The target is a PRC-barrel domain-containing protein from unclassified Bacillota.

Target sequence: MIRILDLIGRPVLTIDEGASTGKVSGVLVNSVTGEVTALVVALNDAFEPPRAVPVALVQGVGEDAVMIENSSALVEFSQSPGLRAMGRLDSQIRGLPVVAATGKCLGHVADLLINMETGRVEAYEVAQPAGAGAVGGAGDARAEGAAGGLLPAAMVATIGRDAVIAAAGAELRPMEERSREGEGREAGGERG

Starting minibinder: MIEFAKEAYEKLMKTLDKKSKEEREKGVDSLEEKIETNADTPEEEKEGRRLLEEFKKQVKKLN

A model of the two together, with the target as the first chain:
């Protein structure tokens, strides 16, 4: 699984020539089906409008680059009518509150986690409001540990313009670990 | 990440006077789309819109 924000800015290279074509500048998602349809690529020439790479033409996604076979995988949106209908879900919903159907606020959307092999959104990263005792706004040394959790895509009931609605029993999953024992975290200690 | 749009603005301005009228207008569309792609908050969107308006003014002066 990959965070969309970790893809943004990643270079797009061609396999046939080893040439840089541009950088990922967005991800197109069908919000009804949860399908990732294409990556948006900002070309190296700033006067050129962005292009798209359909997910089927992405040859590989590594930590350092997105690989395409050759520059023919970069298509204009006018040549792909289905792509013009797609939205930039991540930028549309980042920062929205995540509210369970019970009315409980779980936090705010921080990012989306996608699986480039299946072409689907798998989870939403949700940042929680810091508790007063946590002093999260101070930017402490271990800041991430209390900041959020994952909401599986299956637990999302509705993606609205003003909020993401989770199923009534939804709870955020921790980013890691917790054994079968379930003590508040401390028994397993940190993620270590 | 409004930073991507600010970087694009600077790159566009660097060669704007050497471009044709059509290329300058293409640059406006390109910058606008980059702002829409990269503004993550309402505040960033407002900053991006201000940057776009300044760019449009420069294009208009050169055209």
């Amino acid at each position: 699984m990959i965070r969309i924000l970790d893809l943004i800015g990643r270079p797009v290279l061609t396999i046939d020539e080893g040439a840089s074509t541009g950088k990922v500048s967005g991800v197109l998602v069908n919000s009804v089906t949860g399908e990732v349809t294409a990556l948006v690529v900002a070309l190296n020439d700033a006067f050129e409008p962005p292009r798209a790479v359909p997910v089927a033409l992405v040859q590989g996604v590594g930590e350092d680059a997105v690989m395409i076979e050759n520059s023919s995988a970069l298509v204009e949106f006018s040549q792909s009518p289905g792509l013009r209908a797609m939205g930039r879900l991540d930028s549309q919903i980042r920062g929205l509150p995540v509210v369970a159907a019970t009315g409980k606020c779980l936090g705010h959307v921080a990012d989306l986690l996608i699986n480039m092999e299946t072409g689907r959104v798998e989870a939403y990263e949700v940042a929680q409001p810091a508790g007063a005792g946590a002093v999260g706004g101070a930017g402490d040394a271990r800041a991430e540990g209390a900041a959020g959790g994952l909401l599986p895509a299956a637990m999302v009931a509705t993606i609205g313009r003003d909020a993401v609605i989770a199923a009534a029993g939804a709870e955020l999953r921790p980013m890691e670990e917790r054994s079968r024992e379930g003590e508040g975290r401390e028994a397993g200690g940190e993620r270590g | 990440m409004i930073e991507f749009a600010k970087e694009a603005y600077e790159k566009l301005m660097k060669t704007l006077d050497k471009k044709s009228k059509e290329e300058r207008e293409k640059g406006v569309d390109s910058l606008e789309e980059k702002i829409e792609t990269n503004a993550d908050t309402p505040e960033e969107e407002k900053e991006g819109r201000r940057l776009l308006e300044e760019f449009k003014k420069q294009v208009k002066k050169l055209n």

Every structure and outcome here is a computed prediction, and no affinity has been measured.

## Mutant 1

The starting design has no reliable pose, so Lys11 in its first helix and Glu23 in its second have no known partners. Is predicted binding gained or reduced with Lys11Met and Glu23Asp?

Result: Reduced. The mutant also lacks a reliable pose, leaving no contacts to explain why.

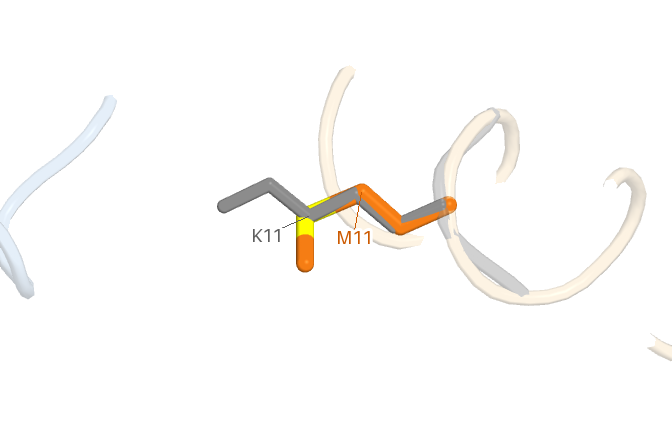
Lys11Met, with the old binder overlaid on the new pose, the old side chain gray and the new orange; target residues, blue elsewhere, are too distant to appear. These views use one predicted model apiece and draw its polar contacts as dashes; the text counts only contacts that most of the models share.

## Mutant 2

Leu12 and Glu36, one in each binder helix, also have no known partners. With Leu12Met and Glu36Gln, is modelled binding tightened or loosened?

Result: Tightened, and greatly. Met12 lies against the target's Ala46 and Phe47, while Gln36 hydrogen-bonds to its Arg84. Either may help settle the pose, and both enter the working design.

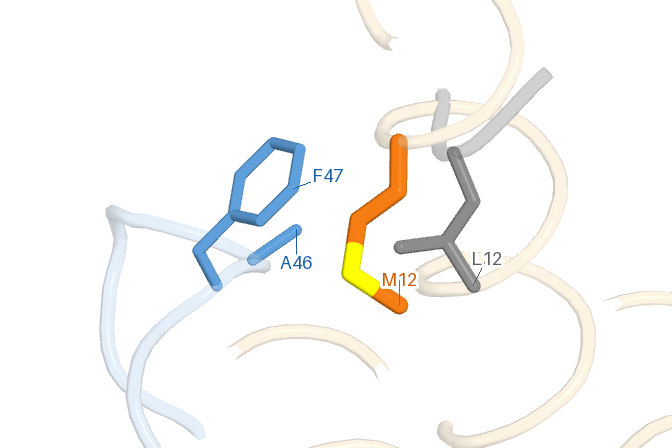
Leu12Met beside target Ala46 and Phe47.

## Mutant 3

In the binder's second helix, Ser30 hydrogen-bonds to the target's loop backbone at Ala46 and Glu48 and touches Phe47 and Pro49. Thr37 meets target Phe77, and Asn38 hydrogen-bonds to target Ser25. Would binding be better or worse after Ser30Thr, Thr37Ile and Asn38Tyr?

Result: Far better, in the prediction. Thr30 bonds to the target's Phe47 backbone, Ile37 adds its Pro50, and Tyr38 keeps the Ser25 bond while covering Val40 and Pro50. Burying more nonpolar surface probably helps. All three are kept.

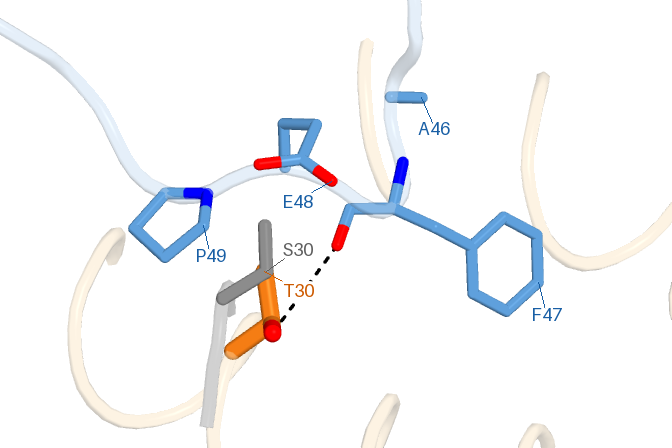
Ser30Thr with target Ala46, Phe47, Glu48 and Pro49.

## Mutant 4

Binder Ala8 grazes target Ala46, and Thr30 nestles against the same loop. Would you expect Ala8Val and Thr30His to loosen the hold?

Result: Yes, the predicted hold loosens sharply. No reliable pose remains. Either larger side chain could crowd the loop.

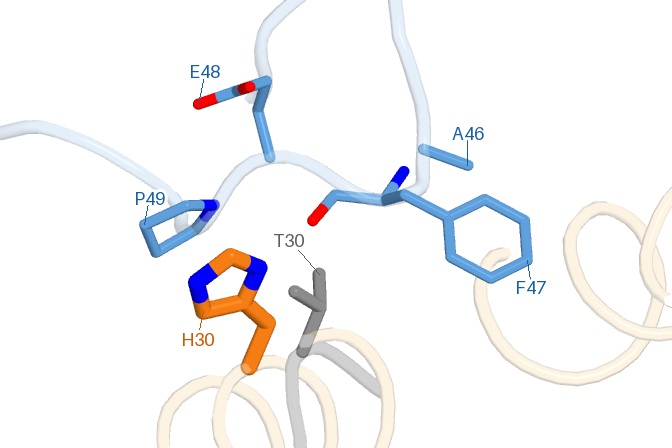
Thr30His by the target loop from Ala46 to Pro49.

## Mutant 5

Binder Phe4 rests on the target's Ile8, Lys23, Ser25 and Ala42. Leu16 touches target Phe47, and Tyr38 spans target Ser25, Val40 and Pro50. Would a mutant with Phe4Arg, Leu16His and Tyr38Leu be preferred over the working design?

Result: No, the working design is predicted to bind far better. His16 still meets target Phe47, but Arg4 retains only Ser25 and Leu38 merely brushes Leu89. Losing two aromatic rings is a plausible cause.

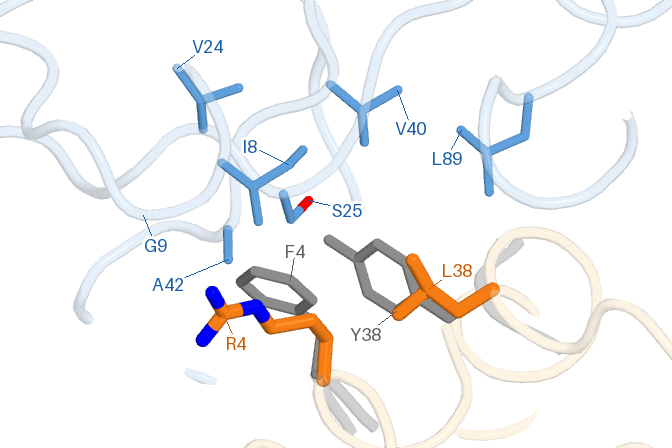
Phe4Arg and Tyr38Leu near target Ile8, Ser25, Val40, Ala42 and Leu89.

## Mutant 6

Binder Glu23 only skims target Phe47. After Glu23Ile, how well does the binder bind?

Result: Better than before, the model suggests. Ile23 sits against that ring, which probably favors a hydrocarbon neighbor over a carboxylate. Binder Lys26 also regains a salt bridge to target Glu48, though bonds to target Arg88 disappear. Ile23 joins the working design.

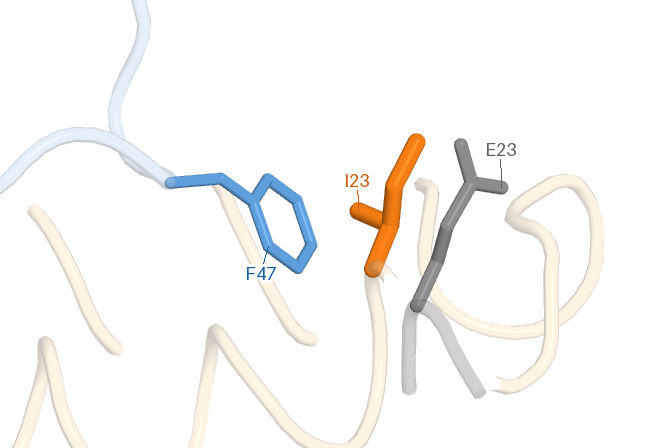
Glu23Ile next to target Phe47.

## Mutant 7

Binder Phe4 now covers target Ile8, Lys23 and Ser25, while Met12 contacts target Ala46 and Phe47. Is computed binding gained or reduced with Phe4Tyr and Met12Leu?

Result: Greatly reduced. Leu12 keeps both partners, but Tyr4 holds only Ser25, and binder Glu7 loses its salt bridge to target Lys23. The added hydroxyl may fit poorly, though removing methionine could also matter.

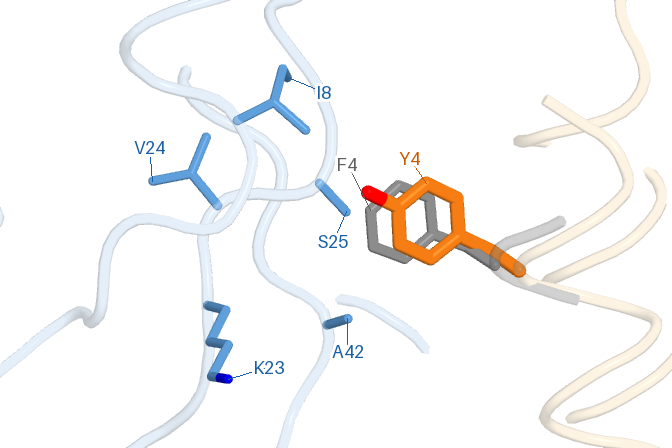
Phe4Tyr among target Ile8, Lys23, Ser25 and Ala42.

## Mutant 8

Binder Glu33 lightly brushes target Pro49, Pro50, Phe77 and Ser78. With Glu33Gln, is predicted binding tightened or loosened?

Result: Seemingly neither. Gln33 settles against Pro49, but the charge here appears to matter little. Glu33 stays.

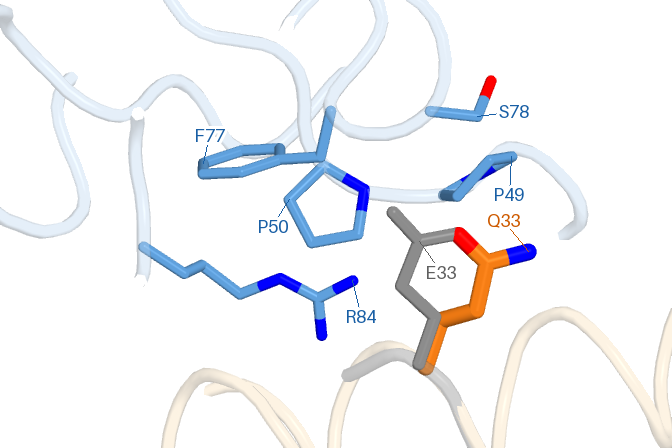
Glu33Gln near target Pro49, Pro50, Phe77 and Ser78.

## Mutant 9

Lys26, in the binder's second helix, forms a salt bridge with target Glu48. Would binding be better or worse after Lys26Arg?

Result: Neither, it is predicted to be similar. Arginine preserves the positive charge and the bridge, which may be why. Lys26 stays.

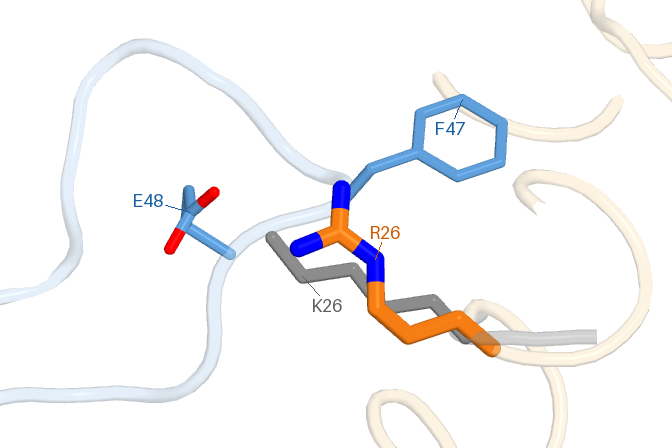
Lys26Arg beside target Phe47 and Glu48.

## Mutant 10

Binder Ile37 lies against target Pro50 and Phe77. Would you expect Ile37Arg to loosen the hold?

Result: Yes, the modelled hold loosens markedly. Arg37 reaches both residues, but it puts a positive charge on a nonpolar patch near target Arg84, probably an unfavorable setting.

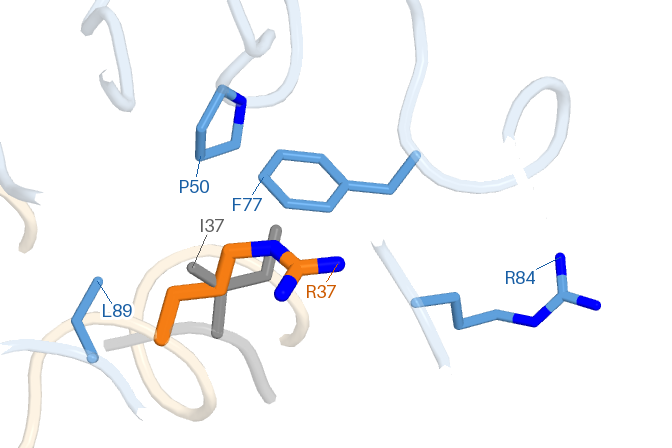
Ile37Arg with target Pro50, Phe77, Arg84 and Leu89.

## Mutant 11

Lys19, in the loop between the binder's first two helices, leans on target Phe47. Would the Lys19Leu mutant be preferred over the working design?

Result: No, the working design has better predicted binding. Leu19 still touches Phe47, so the contacts do not explain the loss.

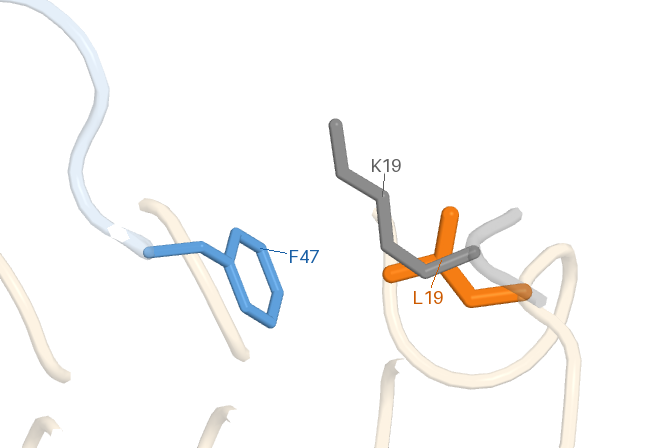
Lys19Leu beside target Phe47.

## Mutant 12

The backbone of binder Met1 hydrogen-bonds to target Ser91, Phe4 covers the patch around target Ile8, and Ala8 grazes target Ala46. After Met1Phe, Phe4Met and Ala8Gly, how well does the binder bind?

Result: Probably far less well, by the prediction. None of the new residues keeps a stable contact. Losing the ring at position 4 and adding a helix-weakening glycine could each unseat this end of the binder.

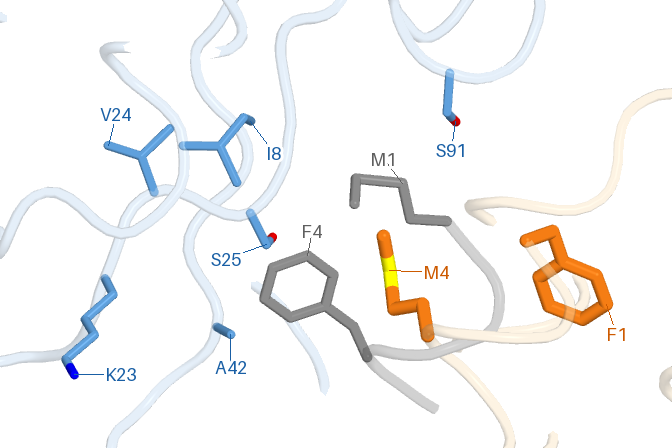
Phe4Met and Met1Phe near target Ile8, Lys23, Ser25 and Ser91.

## Mutant 13

Binder Ile23 touches target Phe47, and Glu33 skims the target near Pro49. Lys34 hydrogen-bonds to the target's backbone at Ala46 and Glu48 and rests on Pro50. Is predicted binding gained or reduced with Ile23Lys, Glu33Gly and Lys34Ile?

Result: Much reduced. Lys23 of the binder still meets Phe47, Gly33 makes no lasting contact, and Ile34 keeps only Pro50. The missing backbone bonds are a likely cost, though any of the mutations may contribute.

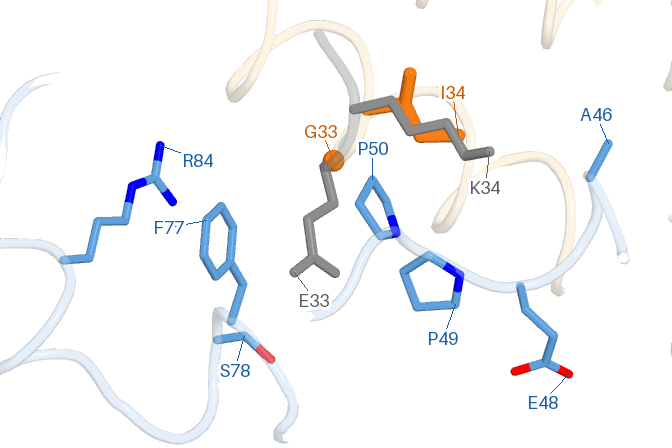
Lys34Ile and Glu33Gly near target Ala46, Glu48, Pro49 and Pro50.

## Mutant 14

Binder Lys26 pairs with target Glu48, and Ile37 lies on target Pro50 and Phe77. With Lys26Glu and Ile37Leu, is modelled binding tightened or loosened?

Result: Seemingly neither. The salt bridge goes, as do binder Thr30's contacts with target Phe47 and Glu48, while Leu37 keeps its partners and adds target Leu89. The bridge may be dispensable, or leucine may compensate. Neither mutation is kept.

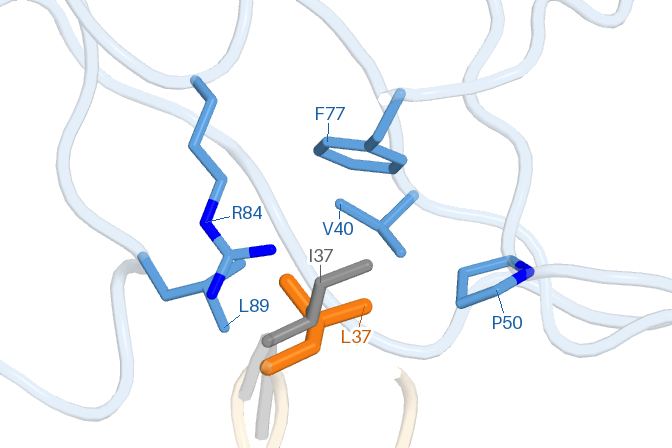
Ile37Leu among target Pro50, Phe77 and Leu89.

## Mutant 15

Binder Tyr38 hydrogen-bonds to target Ser25 and lies against it and Pro50. Would binding be better or worse after Tyr38Asn?

Result: Much worse, the model indicates. Asn38 hardly reaches Ser25, and several contacts elsewhere vanish. This lone reversal shows that tyrosine matters, probably by supplying both a broad ring and a far-reaching hydroxyl.

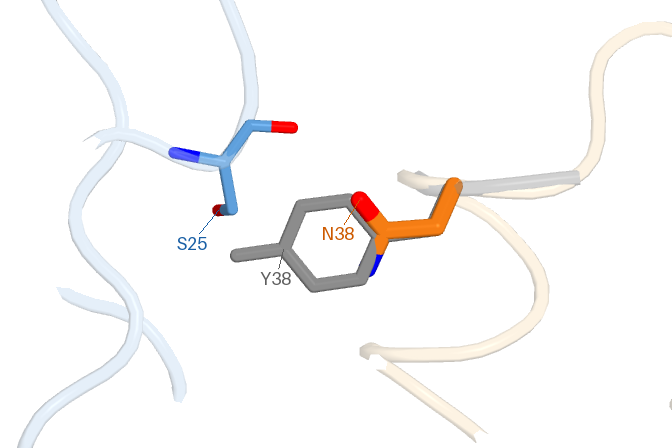
Tyr38Asn near target Ser25, with the old binder overlaid on the new pose.

## Mutant 16

Binder Glu33 skims the target near Pro49, while Lys34 bonds to its Ala46 and Glu48 backbone. Would you expect Glu33His and Lys34Phe to loosen the hold?

Result: Yes, the predicted hold loosens greatly. His33 makes only glancing contacts, and Phe34 covers target Pro49 and Pro50 but cannot donate side-chain hydrogen bonds. As with Ile34, packing seems a poor substitute, although neither replacement is tested alone.

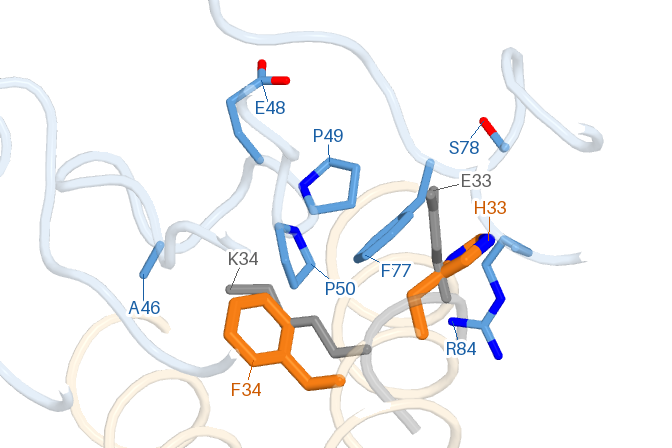
Lys34Phe and Glu33His near target Ala46, Glu48, Pro49 and Pro50.

## What this target wants

The best design is mutant 6, which carries Leu12Met, Glu23Ile, Ser30Thr, Glu36Gln, Thr37Ile and Asn38Tyr. It has a confidently modelled interface and far better predicted binding than the start.

Final sequence: MIEFAKEAYEKMMKTLDKKSKEIREKGVDTLEEKIQIYADTPEEEKEGRRLLEEFKKQVKKLN

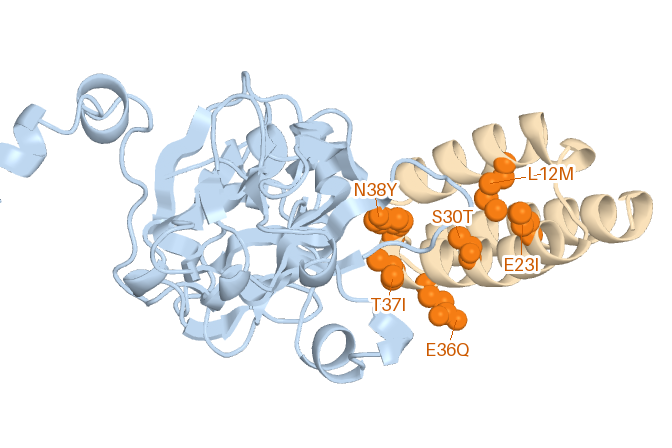
The final complex, target pale blue and binder pale orange, with side chains that differ from the start as orange spheres.

The predictions favor surrounding the target's Phe47 with the binder's nonpolar Met12, Leu16 and Ile23, alongside Lys19. They favor hydrogen-bond donors for that loop's backbone, supplied by the binder's compact Thr30 and long Lys34. Target Pro50 and Phe77 suit an aliphatic residue at binder position 37, isoleucine or perhaps leucine. Around target Ser25, the preferred binder residues are tyrosine at 38 and, on less direct evidence, phenylalanine at 4.

Binder Glu7 and Gln36 add polar links to target Lys23 and Arg84, while positions 26 and 33 tolerate conservative swaps. In the binder, the predictions argue against arginine at 37, asparagine at 38, leucine at 19 and a return to glutamate at 23. Combined mutations also suggest avoiding replacements for Phe4, nonpolar residues at 34, and extra bulk at 8 and 30.